# Changes to a minibinder against a lipid transfer protein

The target was the phosphatidylglycerol/phosphatidylinositol transfer protein from Anaeramoeba flamelloides, or possibly one domain of it.

Target sequence: MLKLLIVLLLVSTIYCKSWELCSSSEKDILTVKTVSIVPEPIQKGKNVTITFDGTLSEAIKDPANIHLEVYMSGIKIFTKDMDMCTAQNDVPCPISAGEHKLSQSFEVPAFVPTGEFTGKIVATNYDKKEVICIKFDEKIQG

Starting binder sequence: ESLADQLFLFAIEMAEELDPEFLFNAARLAYSLKFGDPGFDEEEMRELIRKAHETGNFSPIKEKLRELRAQ

Every structure and every effect on binding described here came from computation, not from an experiment.

## Round 1: F10Y

Of the starting design and its F10Y variant, the starting design was predicted to be the better binder. The change added a hydroxyl to the ring of Phe10, in the binder's first helix. Neither version could be placed reliably on the target, so no contacts explained the difference.

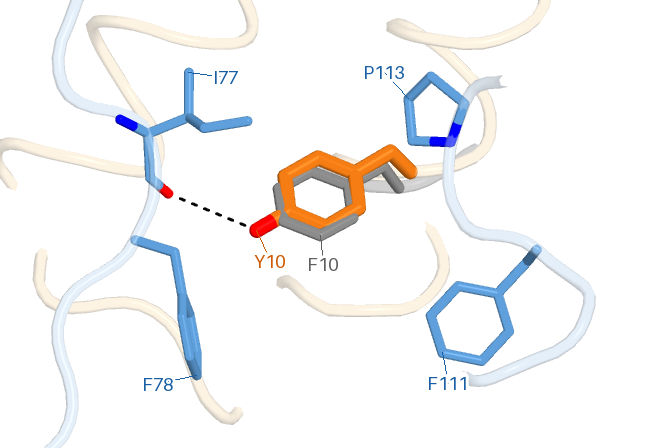
F10Y is shown near target Ile77, Phe78, Phe111 and Pro113, with the old side chain in gray, the new one in orange and the target's residues in blue. The close-ups each come from a single predicted structure, whose polar contacts are dashed; the text follows the consensus of the predictions, so the two can differ.

## Round 2: L7F and E13D

With L7F and E13D together, predicted binding moved downward. Both lay in the first helix, where one enlarged a hydrophobic side chain and the other shortened an acidic one. The binding position remained uncertain, and neither change could be singled out. Both were dropped.

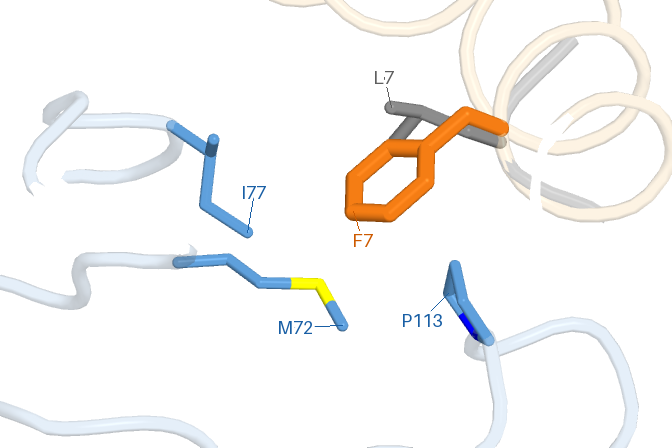
L7F is shown with target Met72, Ile77 and Pro113.

## Round 3: L3F and F10Y

When L3F and F10Y were made together, computed binding went down. The first helix gained a ring at position 3 and a hydroxyl at position 10, but there was still no dependable model of the complex to suggest a reason. The starting sequence remained the working design.

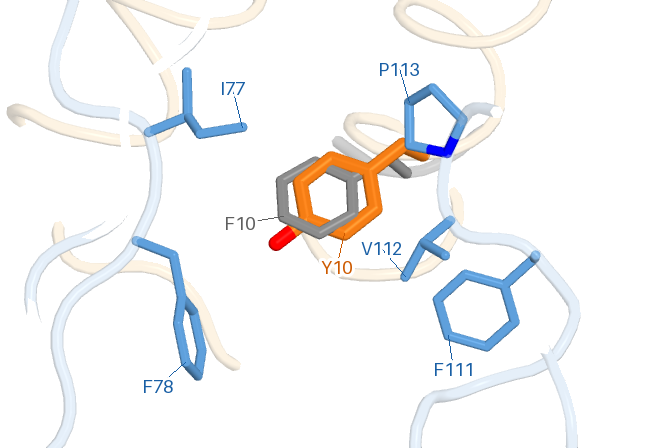
F10Y is shown with target Ile77, Phe78, Phe111, Val112 and Pro113.

## Round 4: L7Q and F22L

L7Q and F22L were together expected to raise affinity for the target. The binder now had a well-defined position. Leu22, in its second helix, rested against the target's strand residues Lys76, Phe78 and Thr79, while Gln7 only grazed target Met72, Ile77 and Pro113.

Leucine may have fitted against the strand more easily than the larger, rigid phenylalanine, although this round could not separate the two changes. Both were carried into the working design.

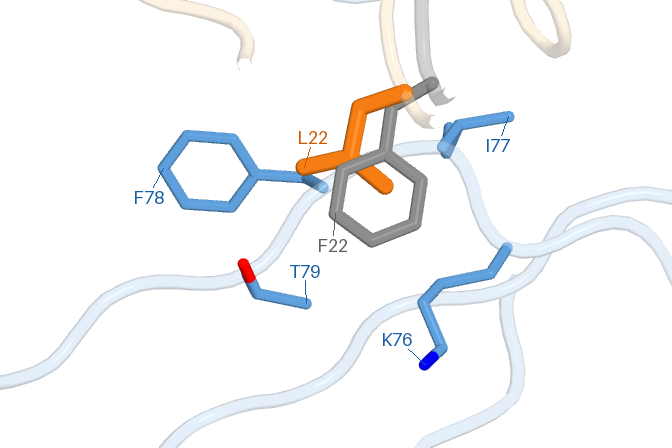
F22L is shown with target Lys76, Ile77, Phe78 and Thr79.

## Round 5: Q7L and F10L

Changed by Q7L and F10L, the binder was predicted to bind much less strongly. Phe10 had lain against Phe111 and Pro113 in a target loop, and Gln7 had made only glancing contacts. The variant no longer settled in a clear position.

Aromatic rings pack well against proline and other rings, so losing Phe10 was a plausible cause, but the paired change left that unproven. Neither was kept.

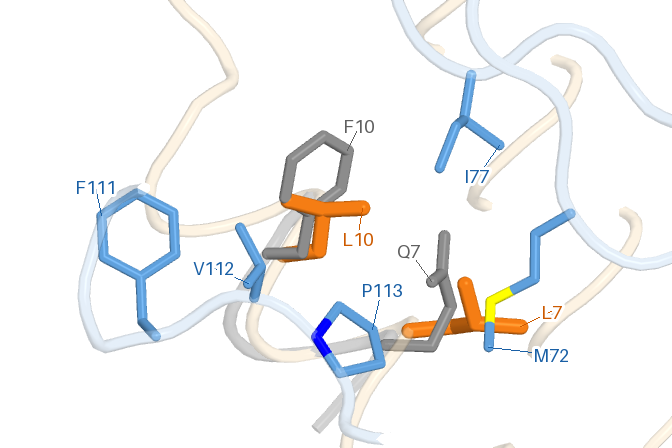
F10L and Q7L are shown with target Met72, Ile77, Phe111, Val112 and Pro113.

## Round 6: Q6L

Between the working design and the Q6L variant, the prediction favored the working design by a wide margin. Gln6, in the first helix, had packed against target Pro113 and hydrogen-bonded with Thr114, including its backbone. With leucine, the complex could not be modelled reliably.

Leucine has no amide to make such bonds, which suggested that this part of the loop needed a polar partner. Gln6 stayed.

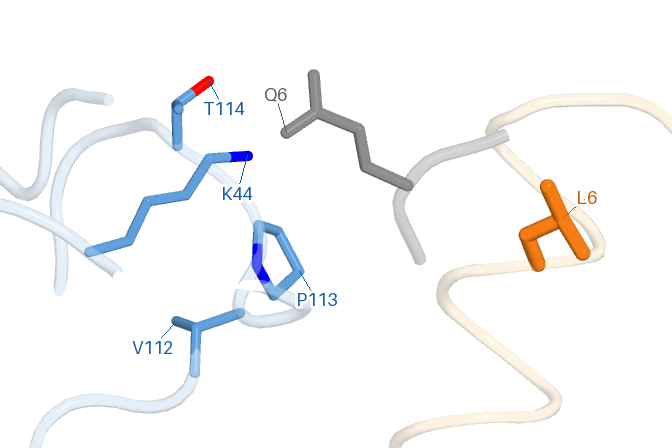
Q6L, laid onto the earlier design's pose, is shown with target Lys44, Val112, Pro113 and Thr114.

## Round 7: E13W

For E13W, the direction of predicted binding was sharply downward. Glu13, further along the first helix, had rested against target Phe111, and the tryptophan variant lost that defined arrangement.

A large ring might seem a natural partner for phenylalanine, but it may have been too bulky here, or the carboxylate may have suited a partly exposed site. The change was dropped.

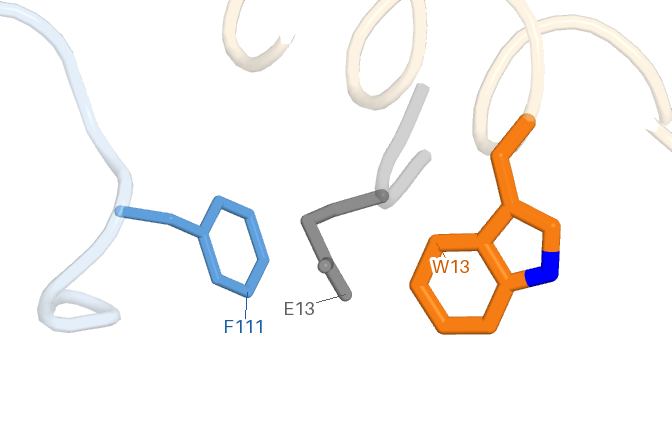
E13W, laid onto the earlier design's pose, is shown with target Phe111.

## Round 8: F10L and E13D

Making F10L and E13D lowered computed binding greatly. Both original side chains had touched target Phe111, and Phe10 had also reached Pro113. With smaller residues at both positions, no dependable placement emerged.

The helix may have lost its reach to the loop. F10L had now appeared in two unfavorable pairs, though never alone, so its share remained uncertain. Both changes were set aside.

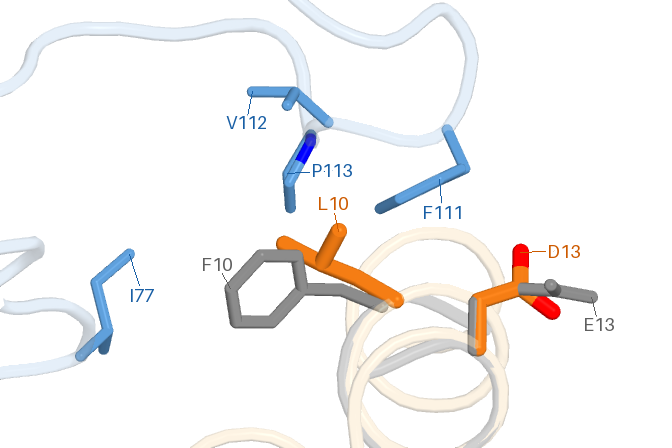
F10L and E13D, laid onto the earlier design's pose, are shown with target Ile77, Phe111, Val112 and Pro113.

## Round 9: Q6M and L29Y

Q6M and L29Y were expected to lower affinity considerably. Gln6 had contacted target Pro113 and bonded to Thr114, while Leu29, in the second helix, had packed against target Met72 and Ile75. The variant's position on the target was unresolved.

Methionine, like leucine before it, could not replace the amide's hydrogen bonds, and tyrosine may have crowded the hydrophobic patch. Either could have been responsible, and neither was retained.

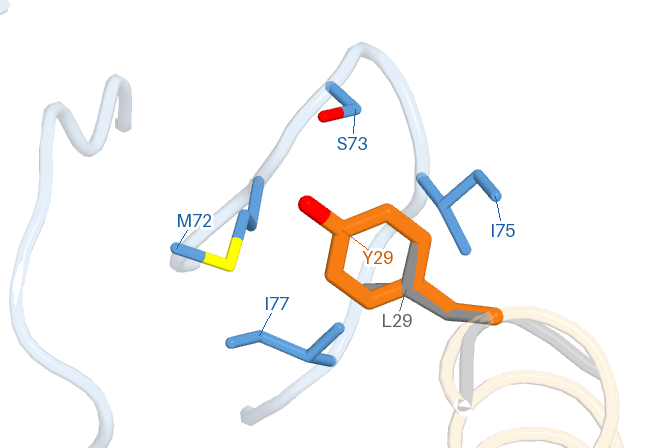
L29Y, laid onto the earlier design's pose, is shown with target Met72, Ser73, Ile75 and Ile77.

## Round 10: F10K

With F10K, the binder was predicted to hold the target far less strongly. The ring that had met target Phe111 and Pro113 became a flexible, positively charged chain, and the model no longer gave a clear binding position. Losing ring packing and bringing charge to a nonpolar surface probably both carried a cost. Phe10 stayed.

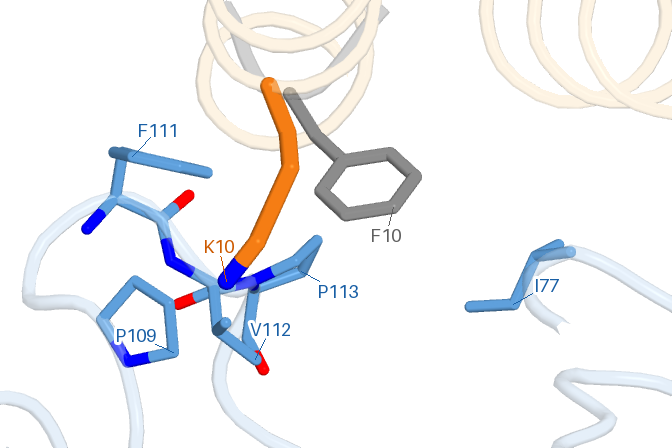
F10K, laid onto the earlier design's pose, is shown with target Ile77, Pro109, Phe111, Val112 and Pro113.

## Round 11: F10Y

Of the working design and its F10Y variant, the variant was by far the better predicted binder. Tyr10 kept the contacts with target Phe111 and Pro113, added packing against Ile77 and Val112, and formed a hydrogen bond to the backbone of Ile77. The binder's Leu22 also gained contact with Ile77.

Tyrosine appeared to link the target's loop and strand, its ring supplying packing and its hydroxyl satisfying a backbone group. The same change had been unfavorable in round 1, when the binder still had Leu7 and Phe22, so its value seemed to depend on the surrounding sequence. Tyr10 joined the working design.

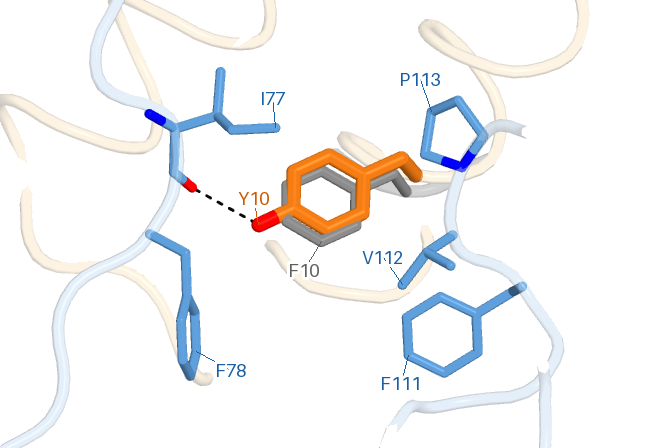
F10Y is shown among target Ile77, Phe78, Phe111, Val112 and Pro113.

## Round 12: L22S

Under L22S, computed binding turned steeply downward. Leu22 had covered target Lys76, Ile77, Phe78 and Thr79, whereas serine reached only Ile77. The binder's Leu18 and Asp19 picked up contacts with target Phe78 and Thr79, respectively, but its Leu29 lost target Ile75.

These shifts suggested that the binder had resettled around the small polar residue without making up for the lost hydrophobic packing. Leu22 was kept.

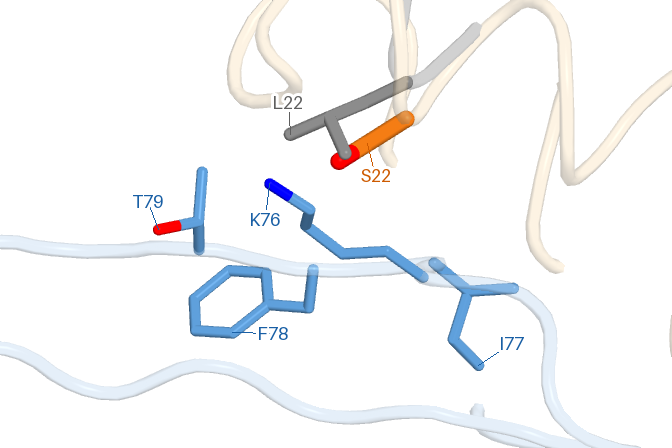
L22S is shown with target Lys76, Ile77, Phe78 and Thr79.

## Round 13: Q7L

When Q7L was made alone, predicted binding went up greatly. Gln7 had only brushed target Met72, Ile77 and Pro113, while Leu7 packed against Pro113. A nonpolar side chain probably suited the proline ring better than an amide did. Q7L was carried forward, restoring the starting residue.

This result pointed toward F10L as the trouble in round 5, although the backgrounds differed. The new working design also differed from the round 1 variant only by F22L, which showed how much Leu22 mattered to the prediction when Tyr10 was present.

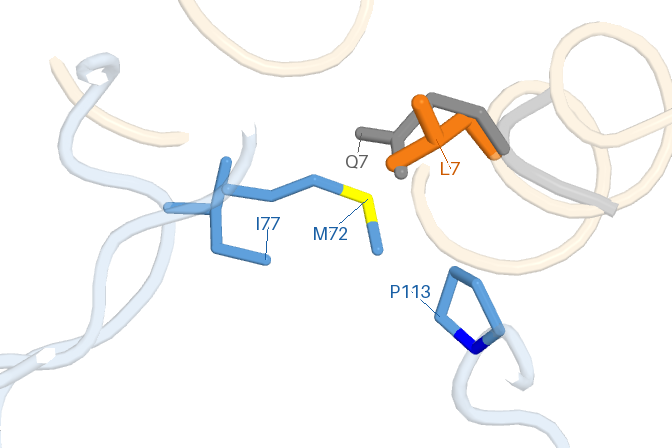
Q7L is shown with target Met72, Ile77 and Pro113.

## Round 14: L22G

L22G was expected to reduce affinity by a large amount. In place of leucine's packing from target Lys76 to Thr79, glycine made only faint contact with Lys76 and Ile77. The binder's Leu18 gained target Phe78, but its Tyr10 lost target Phe111.

As with serine, removing bulk seemed to disturb the interface beyond the changed site, and glycine may also have loosened the helix. Given the earlier results with phenylalanine, a medium-sized aliphatic residue appeared to fit best. Leu22 stayed.

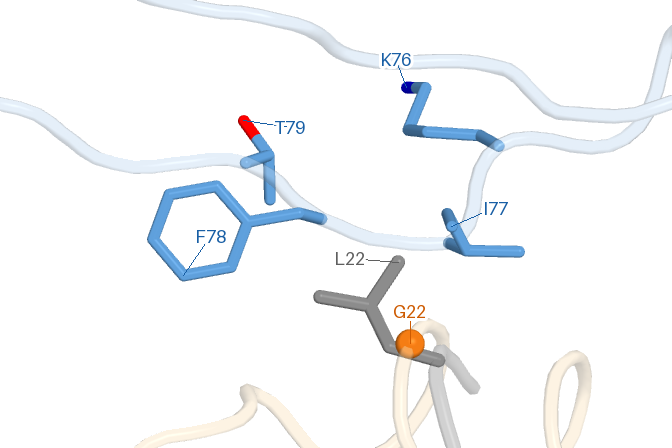
L22G is shown with target Lys76, Ile77, Phe78 and Thr79.

## Round 15: P20E

Changed by P20E, the binder was predicted to bind about as strongly as before. Neither proline nor glutamate at this position in the second helix kept a consistent contact with the target, which probably explained the tolerance. The working design kept Pro20.

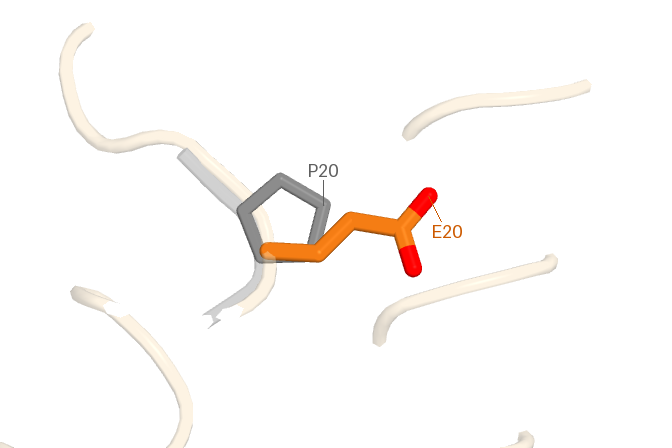
P20E is shown with no target residue close enough to be drawn.

## Round 16: N25D

Of the working design and the N25D variant, the working design was much the stronger computed binder. Asn25, in the second helix, had packed against target Ile75 and hydrogen-bonded to the backbone of Lys76. With aspartate, the binder could not be positioned reliably.

The two residues are nearly the same shape, but aspartate is charged and its side chain cannot normally donate a hydrogen bond. The strand may have needed that donor, or disfavored a charge beside Ile75. Asn25 was retained.

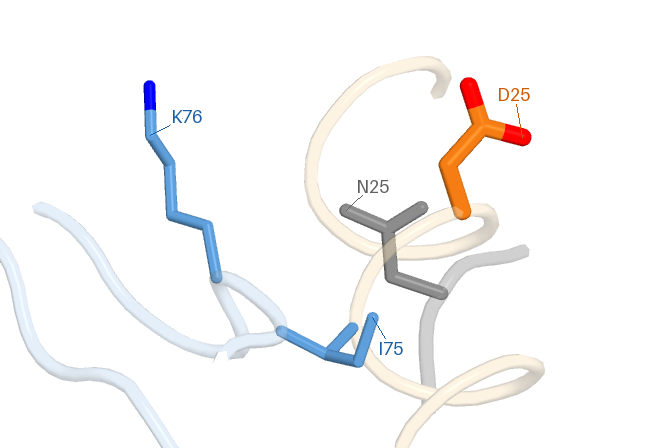
N25D, laid onto the earlier design's pose, is shown with target Ile75 and Lys76.

## Round 17: Y10D

For Y10D, predicted binding fell sharply. Tyr10 had packed against target Ile77, Phe111, Val112 and Pro113 while bonding to the Ile77 backbone, and the aspartate variant had no well-defined position. Aspartate was probably too short to span strand and loop, and its charge, like lysine's, ill-suited to this nonpolar surface. The change was dropped.

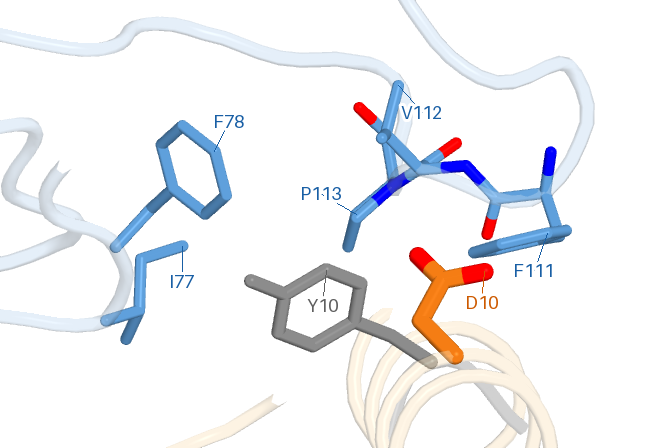
Y10D, laid onto the earlier design's pose, is shown with target Ile77, Phe78, Phe111, Val112 and Pro113.

## The final design

The best design overall came from round 13 and differed from the start only by F10Y and F22L. It was predicted to bind far better, with a confidently modelled interface.

Final binder sequence: ESLADQLFLYAIEMAEELDPELLFNAARLAYSLKFGDPGFDEEEMRELIRKAHETGNFSPIKEKLRELRAQ

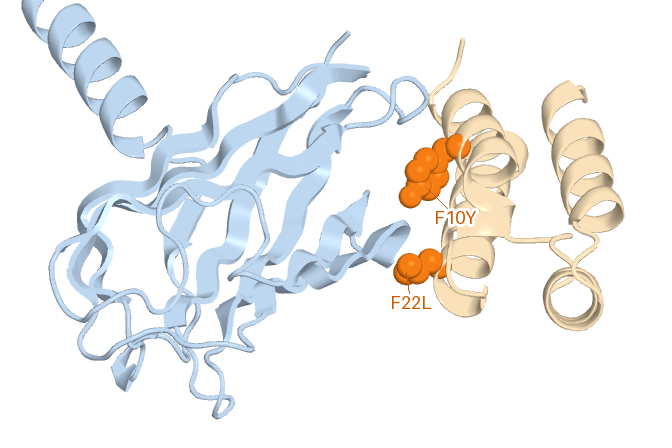
The whole final complex is shown with the target in pale blue, the binder in pale orange and the side chains that differ from the start as orange spheres.

## What this target wanted from a binder

The predictions favored a binder that covered both the target's surface from Met72 to Thr79 and its loop from Phe111 to Thr114. In the first helix, Tyr10 bridged the two, combining aromatic packing with a hydrogen bond to the target's Ile77 backbone. Position 7 favored leucine against target Pro113, and position 6 favored glutamine, which bonded to the Thr114 backbone. Glu13 against target Phe111 was preferred to tryptophan. The binder's Leu3 packed against target Met72 and its Met14 against Phe78 and Phe111, but neither was tested alone.

In the second helix, the predictions favored leucine at position 22, lying along target Lys76 to Thr79, and a neutral amide at position 25, bonded to the Lys76 backbone. Leu29 covered target Met72, Ser73 and Ile75, though its only replacement came in a pair. Position 20 tolerated glutamate.

The predictions argued against charged residues at position 10, nonpolar replacements for Gln6, a bulky ring at 13, aspartate at 25, and either very small residues or phenylalanine at 22. Tyr10 was favored only in designs that also carried Leu22.